# A helical minibinder against a phosphoribosyl transferase domain

The starting design was a 91-residue minibinder modelled against a phosphoribosyl transferase domain-containing protein from Pseudomonadota.

Target sequence: MTNLFIQQRFQMHSGGFSDFKIECDALSQSDLDTLAFLISRKFTFGGVYGIPRGGVALQKALEKYITPESKTFLLVDDVFTTGGSMFEARDKILDDITQQGFSKLQGVVLFARGETPDWIQPVLHLEPLFWQND

Starting binder sequence: NRRKRKKRNREEIEKMKKLIRELVELVKELIKKGGNDKELIEKIDKVVDKIEKYLDEDEKAFAEYFKNHLKKGGLPPSNLQIWLFFFANLV

Modelled complex:
């Protein structure tokens, strides 16, 4: 069984250090269903797009929660680092979703270690030092 | 989407932190046992019940989802790790 959080010191893409690494490829279907449930309670949305590759499985788990009346469109990914993929995807889809009748684009990531832009909300904000027993 | 966060005073935050620390230790033990141990699940259920009195409606729904799935035969360790971080982020 591969652990979702691997305890080790490593340099993050943002240039900081963390006591653990996130292995999102270890997410089971049960994990995705749980995370999709958490997202469905925080957001009402009429459409969703998962950024390839990390966001695709999450998109599929979220599709059962789509509320066609909602004018909010979700853009989802697994981990936020610099947001480059999220900004690029937003730029590519914004005109299309506006023509489809959406009035709001909401970014969602499963995990973030630091601040995200206002339009991107993490499901879980990681504070590894806070929870160290040792 | 309108999320109303419950405002908690310092005393409530400290009581909640103590309960969350207790929950974290129980969940860590459950992870060591592979995610399914009836005695630990019952203890976790009781601690979550105590935490719920400090939670708003959406947070209570998350806690109820957790308890219901946990009692149906446990949860995989990776799923328990997700819940560990969820509860840690409440305070």
């Amino acid at each position: 069984m591969t652990n979702l959080f691997i305890q080790q010191r490593f340099q993050m893409h943002s240039g900081g250090f963390s006591d653990f690494k996130i292995e999102c490829d270890a997410l089971s279907q049960s994990d995705l269903d749980t995370l999709a449930f958490l997202i469905s309670r925080k957001f009402t949305f009429g459409g969703v797009y998962g950024i390839p590759r990390g966001g695709v499985a999450l998109q599929k788990a979220l599709e059962k929660y789509i509320t066609p009346e909602s004018k909010t469109f979700l853009l989802v990914d697994d981990v936020f680092t610099t947001g480059g993929s999220m900004f690029e995807a937003r730029d590519k889809i914004l005109d299309d979703i506006t023509q489809q009748g959406f009035s709001k684009l909401q970014g969602v990531v499963l995990f973030a270690r630091g601040e995200t832009p206002d339009w991107i909300q993490p499901v879980l904000h990681l504070e590894p030092l806070f929870w160290q027993n040792d | 989407n309108r999320r109303k966060r419950k405002k908690r005073n310092r005393e409530e935050i400290e009581k909640m932190k103590k309960l969350i620390r207790e929950l974290v230790e129980l969940v860590k033990e459950l992870i060591k046992k592979g995610g399914n141990d009836k005695e630990l699940i019952e203890k976790i259920d009781k601690v979550v019940d105590k935490i719920e009195k400090y939670l708003d409606e959406d947070e209570k729904a998350f806690a109820e989802y957790f308890k219901n799935h946990l009692k149906k035969g446990g949860l995989p360790p990776s799923n328990l790790q997700i819940w560990l971080f969820f509860f840690a982020n409440l305070v």

The binder sat on the target mainly through its third and fourth helices. Helix 3 lay against the target helix bearing Phe37, Leu38 and Arg41. Helix 4 ran from a polar patch around the target's Asp31, across a hydrophobic surface that included Leu4, Phe5 and Leu124, to the backbone of His125. All structures and outcomes described here were computed, and none was measured.

## 1. N79Q

The first design lengthened the binder's Asn79, in helix 4, to glutamine. The asparagine had hydrogen-bonded to the target's Ser30, Asp31 and Thr34. The result was a poorer predicted binder than the start, which remained the working design. It could not be placed reliably on the target. Since glutamine keeps the amide, the network probably depended on the reach of the shorter side chain.

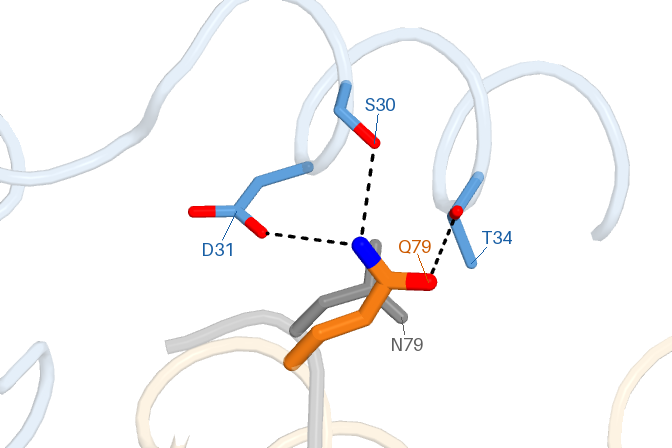
N79Q beside the target's Ser30, Asp31 and Thr34, with the old side chain gray, the new one orange and target residues blue. Dashes in these pictures mark polar contacts in a single prediction; the discussion ignores those that don't recur across predictions.

## 2. F62P

Proline replaced the binder's Phe62, which had rested against the target's Phe37, Leu38, Arg41 and Lys42. This design was expected to be a weaker binder, and its position on the target was uncertain. Proline lacks a backbone amide hydrogen, so it may have distorted helix 3.

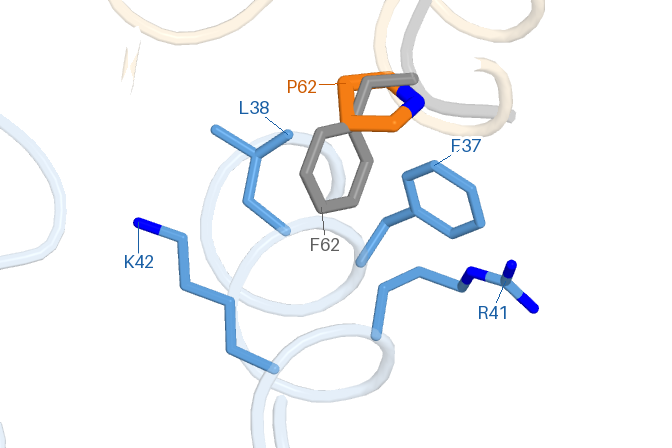
F62P laid onto the earlier pose, with the target's Phe37, Leu38, Arg41 and Lys42.

## 3. Y65F

This mutation removed the hydroxyl from Tyr65, a helix 3 residue lying against the target's Phe37. It gave a poorer predicted binder with no dependable pose. The hydroxyl apparently mattered, although it had formed no identified hydrogen bond to the target that would explain why.

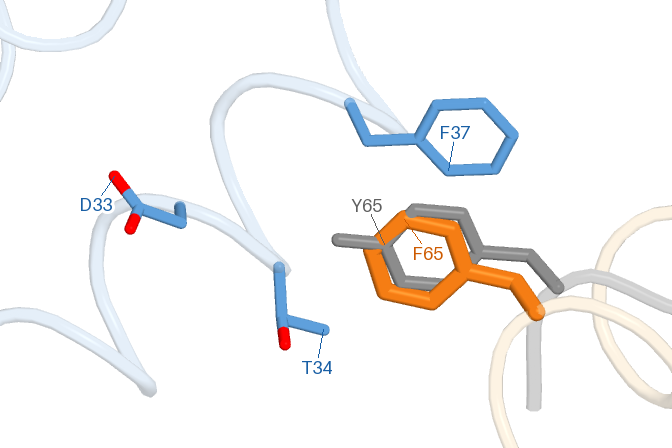
Y65F near the target's Asp33, Thr34 and Phe37.

## 4. R3E

Arg3, in the binder's N-terminal loop, had no lasting contact with the target when its charge was reversed. Predicted binding stayed about the same, and the mutation was not kept. Glutamate found no steady partner either.

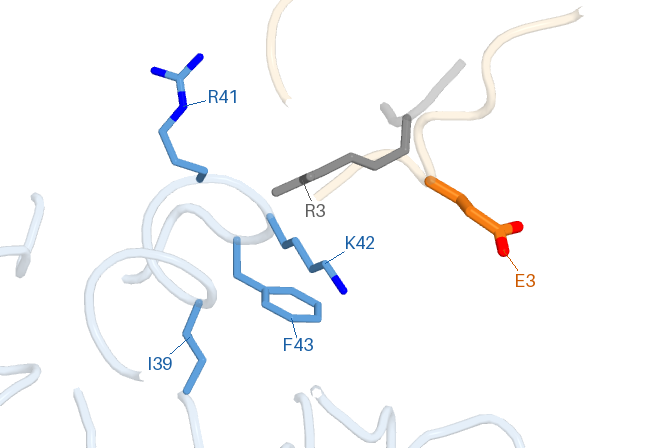
R3E with the target's Ile39, Arg41, Lys42 and Phe43.

## 5. R3Q

The same unengaged arginine was next changed to neutral glutamine. The design was expected to bind about as well as the start, which was retained. Glutamine also stayed free of the target, suggesting that charge here mattered little.

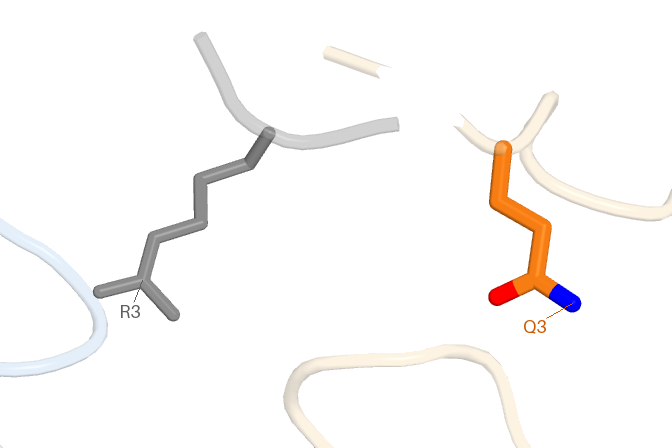
R3Q with the old binder laid onto the new pose and no target residue close enough to draw.

## 6. F85L

In helix 4, leucine replaced Phe85, whose ring had met the target's Phe5, Leu124 and Leu126. This was a better predicted binder and became the working design. Leu85 kept those partners and also reached the target's Phe111 and Phe130, while the binder's Phe62 lost touch with Lys42. The smaller, branched side chain may have settled into this hydrophobic patch more easily than a flat ring.

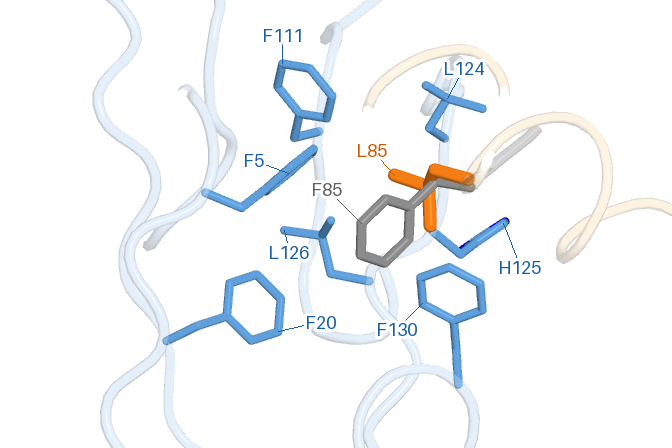
F85L among the target's Phe5, Phe111, Leu124, Leu126 and Phe130.

## 7. I82H

The binder's Ile82, nestled against the target's Leu4, Asp31 and Leu35, was changed to histidine. The design was expected to be a far weaker binder than the working design. No reliable pose emerged. A polar ring was probably a poor match for a site lined by leucines.

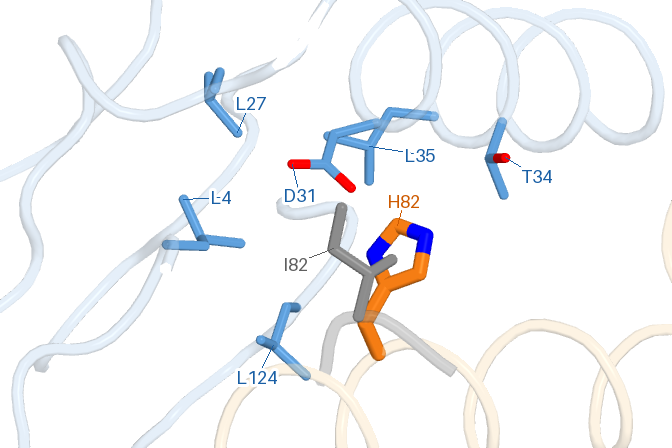
I82H with the target's Leu4, Leu27, Asp31 and Leu35.

## 8. F62E

Glutamate was placed at binder position 62, where phenylalanine still touched the target's Phe37, Leu38 and Arg41. A far better predicted binder resulted, and F62E joined F85L in the working design. Glu62 lay against the same residues, and the binder's Arg3 now touched the target's Lys42. Glutamate's methylenes may have preserved the packing while its charge complemented Arg41 and Lys42, although it formed no salt bridge in the model.

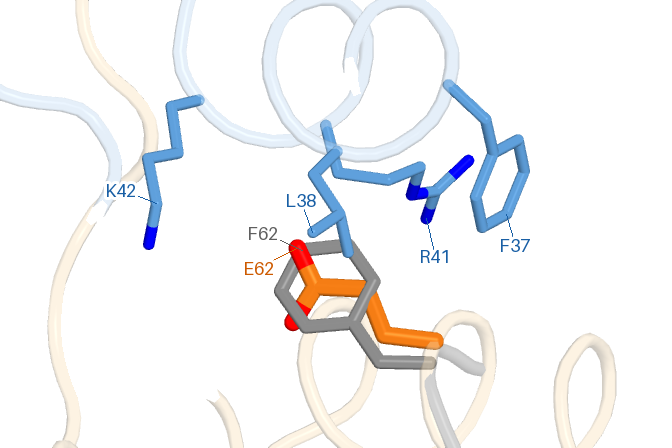
F62E beside the target's Phe37, Leu38, Arg41 and Lys42.

## 9. Q81I

Isoleucine replaced Gln81 of helix 4, which had hydrogen-bonded to the backbone of the target's Leu4 and leaned on Phe5. This design was a much poorer predicted binder. Ile81 touched the target's Phe5 and Phe20, but the pose shifted and the binder's Glu62 lost Leu38 and Arg41. New contacts, including a salt bridge from the binder's Asp56 to Arg41, did not compensate. The glutamine amide may have helped hold the binder in register.

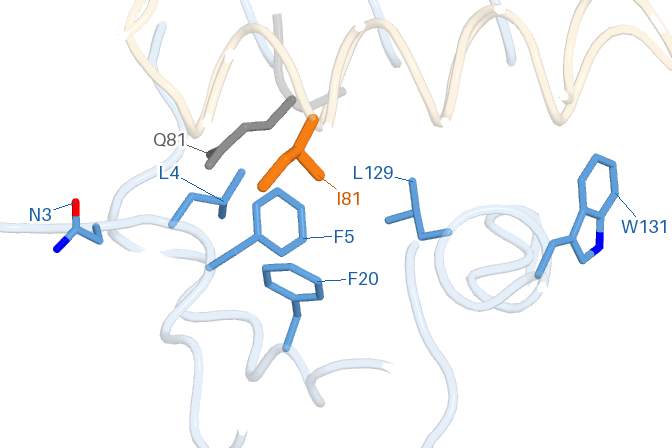
Q81I near the target's Leu4, Phe5 and Phe20.

## 10. D58F

Asp58, in helix 3, had formed a salt bridge with the target's Arg41. With phenylalanine in its place, the design was expected to be a far weaker binder. Its placement was uncertain, but loss of the charge pair was a likely cause, perhaps compounded by the bulk of the ring.

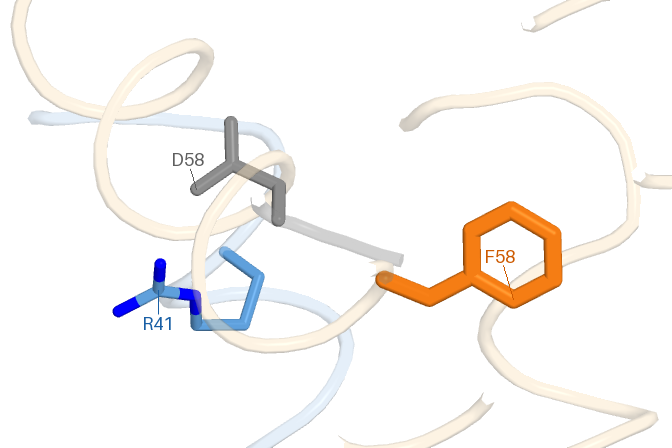
D58F laid onto the earlier pose, beside the target's Arg41.

## 11. K32N

Lys32, a helix 1 residue without a steady partner on the target, became asparagine. Expected binding was essentially unchanged, and the working design kept its lysine. Asn32 made no lasting contact either. The binder's Arg3 parted from the target's Lys42 at no evident cost, suggesting that this contact contributed little.

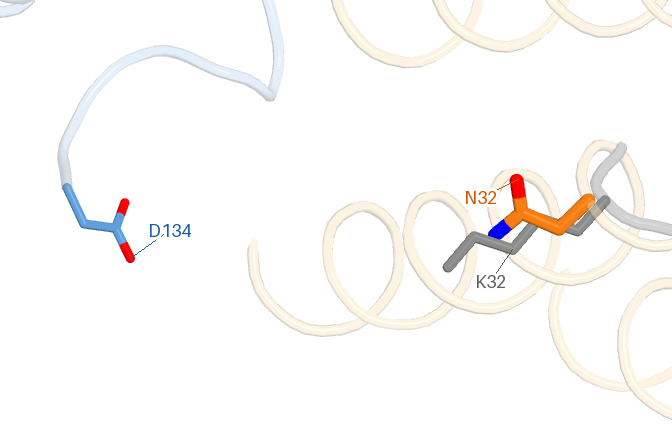
K32N with the target's Asp134.

## 12. Y65S

The binder's Tyr65, by now touching the target's Thr34 as well as Phe37, was shortened to serine. The mutation made a poorer predicted binder. Ser65 retained Phe37 but lost Thr34, and the pose shifted. Together with Y65F, this suggested that neither a ring nor a hydroxyl alone could stand in for tyrosine.

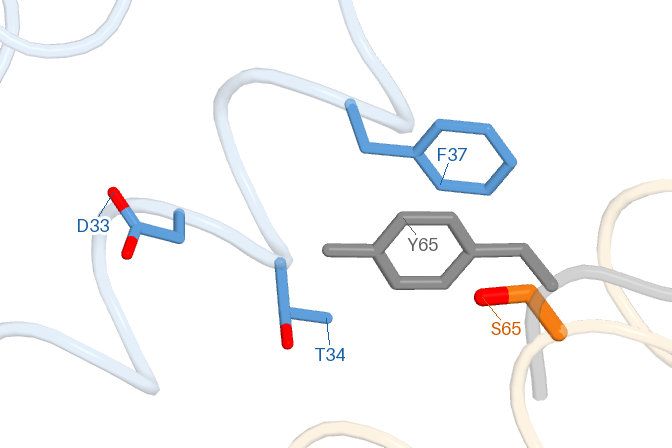
Y65S near the target's Asp33, Thr34 and Phe37.

## 13. F86I

Isoleucine was substituted for Phe86, through which helix 4 pressed on the target's Leu38. A much weaker binder was expected, and the model offered no trustworthy pose. Hydrophobicity alone seemed insufficient: the shorter, beta-branched side chain may have failed to fill the space left by the ring.

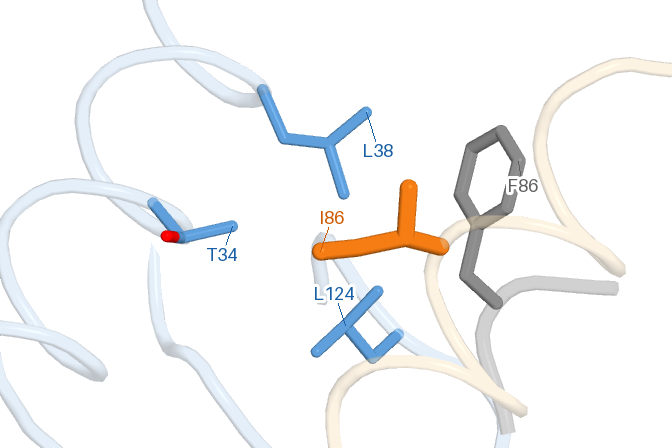
F86I with the target's Thr34, Leu38 and Leu124.

## 14. L84G

The binder's Leu84 had no persistent target contact when it was reduced to glycine. The design was a far poorer predicted binder and could not be positioned with confidence. Direct contacts did not explain this. Glycine favors helices poorly, so it may have loosened helix 4 or its packing within the binder.

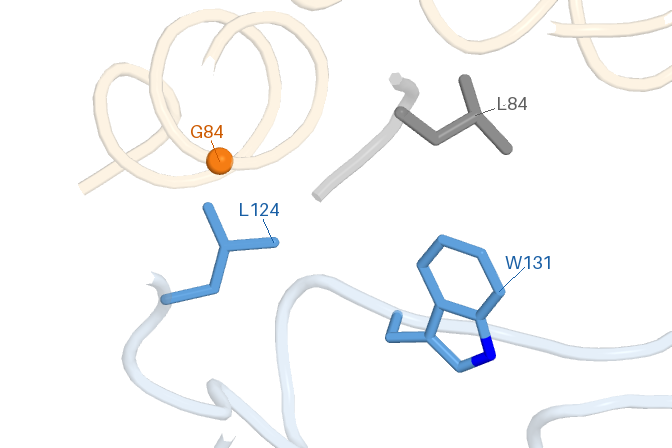
L84G laid onto the earlier pose, with the target's Leu124 and Trp131.

## 15. W83V

Valine replaced Trp83 of helix 4, whose indole had covered the target's Thr34 and Leu38. This design was expected to be a much weaker binder. Val83 had no steady hold on the target, probably because it was too short to span the gap. A new contact between the binder's Arg21 and the target's Trp131 did not offset the loss.

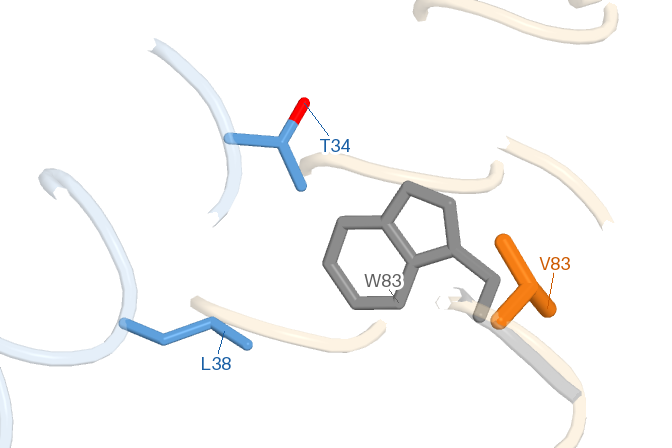
W83V beside the target's Thr34 and Leu38.

## 16. L85K

The binder's Leu85, which at this stage touched the target's Phe5, Phe111, Leu124 and Leu126, was changed to lysine. The outcome was a poorer predicted binder. Lys85 kept only Phe5 and Leu124. Its unbranched chain presumably filled the patch less well than leucine, and its charge was ill suited to nonpolar surroundings.

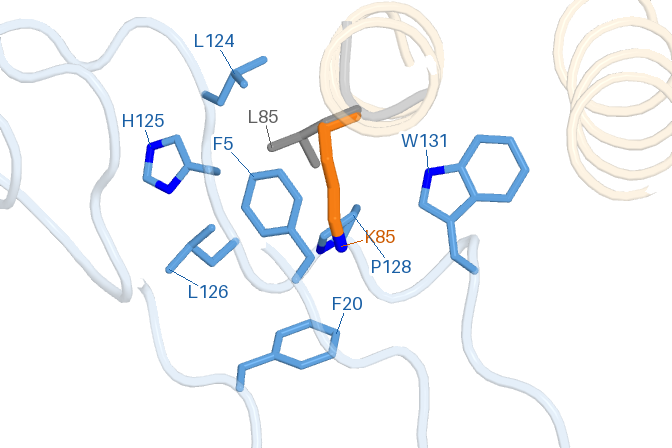
L85K among the target's Phe5, Phe20, Leu124 and Leu126.

## 17. E57D

Glu57, in helix 3, only grazed the target's Arg41. Shortening it to aspartate gave a design expected to be a weaker binder. Asp57 made no stable contact, and the binder adopted a different pose. So faint a contact hardly explained the result, and aspartate's lower helix propensity may have contributed.

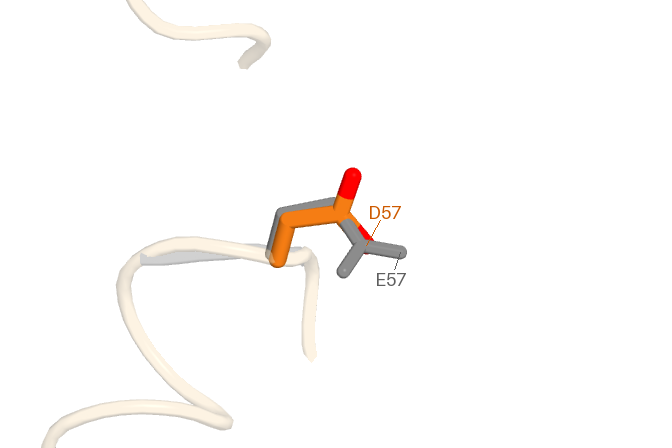
E57D with the old binder laid onto the new pose and no target residue near enough to show.

## 18. N89W

Tryptophan replaced the binder's Asn89, which had lain against the target's Leu124 and His125 and hydrogen-bonded to the His125 backbone. This was a far poorer predicted binder, with no well-defined pose. The large indole probably could not reproduce that bond and may have crowded the target loop.

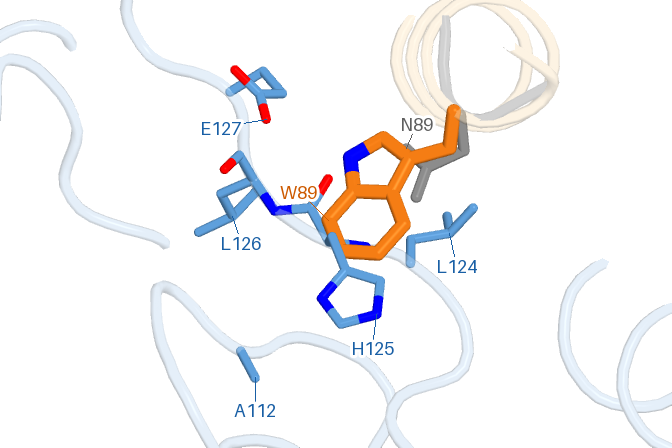
N89W laid onto the earlier pose, with the target's Leu124, His125, Leu126 and Glu127.

## 19. V24K

In helix 1, Val24 had rested on the target's Phe130 and was changed to lysine. The design was expected to be a stronger binder, and the mutation was kept. Lys24 hydrogen-bonded to the backbone of the target's Phe130 and Gln132. Elsewhere in the binder, Leu85 regained Phe130 and Arg3 left Lys42. Lysine's length and terminal amino group probably let it engage backbone carbonyls in a way valine could not.

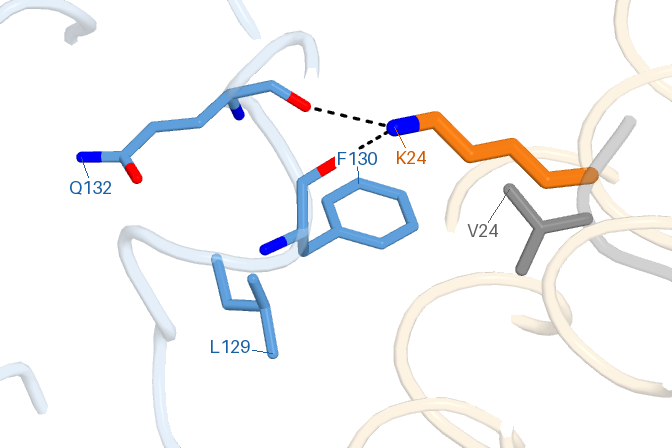
V24K beside the target's Leu129, Phe130 and Gln132.

## The final design

The best design combined F85L, F62E and V24K. It was a far better predicted binder than the start, and its interface was modelled with confidence.

Final binder sequence: NRRKRKKRNREEIEKMKKLIRELKELVKELIKKGGNDKELIEKIDKVVDKIEKYLDEDEKAEAEYFKNHLKKGGLPPSNLQIWLLFFANLV

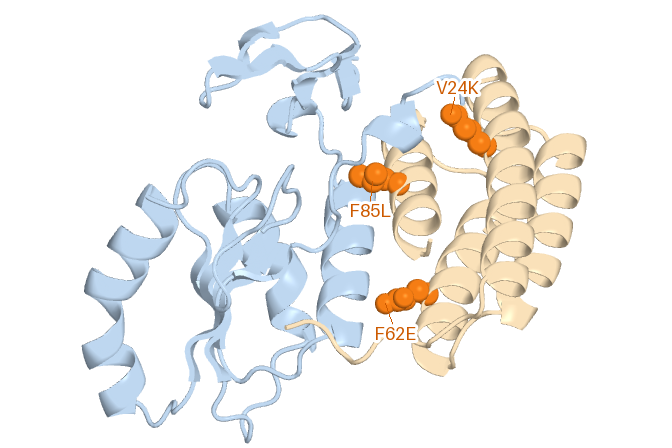
The whole final complex, with the target pale blue, the binder pale orange and the side chains that differ from the start as orange spheres.

## What the target wants from a binder

The predictions favored a hydrophobic face on helix 4, with each side chain sized to its site. Binder position 82 suited isoleucine against the target's Leu4 and Leu35. Positions 83 and 86 did better with large aromatics over the target's Leu38, whereas position 85 preferred leucine to phenylalanine or lysine in the patch around Phe5 and Leu124.

Around this core, the predictions favored well-placed polar groups on the binder: Asn79 at the target's Ser30, Asp31 and Thr34, Gln81 beside Leu4 and Phe5, Asn89 at the His125 backbone, and Lys24 at the backbone of Phe130 and Gln132. Helix 3 fared best with acidic Asp58 and Glu62 facing the target's Arg41, and with tyrosine at position 65 against Phe37.

The mutations tried at binder positions 3 and 32 made little difference. The predictions argued against proline or glycine within the contacting helices, polar side chains in the hydrophobic core, and hydrophobic replacements for the polar anchors. Even conservative changes of length, as at binder positions 57 and 79, weakened predicted binding.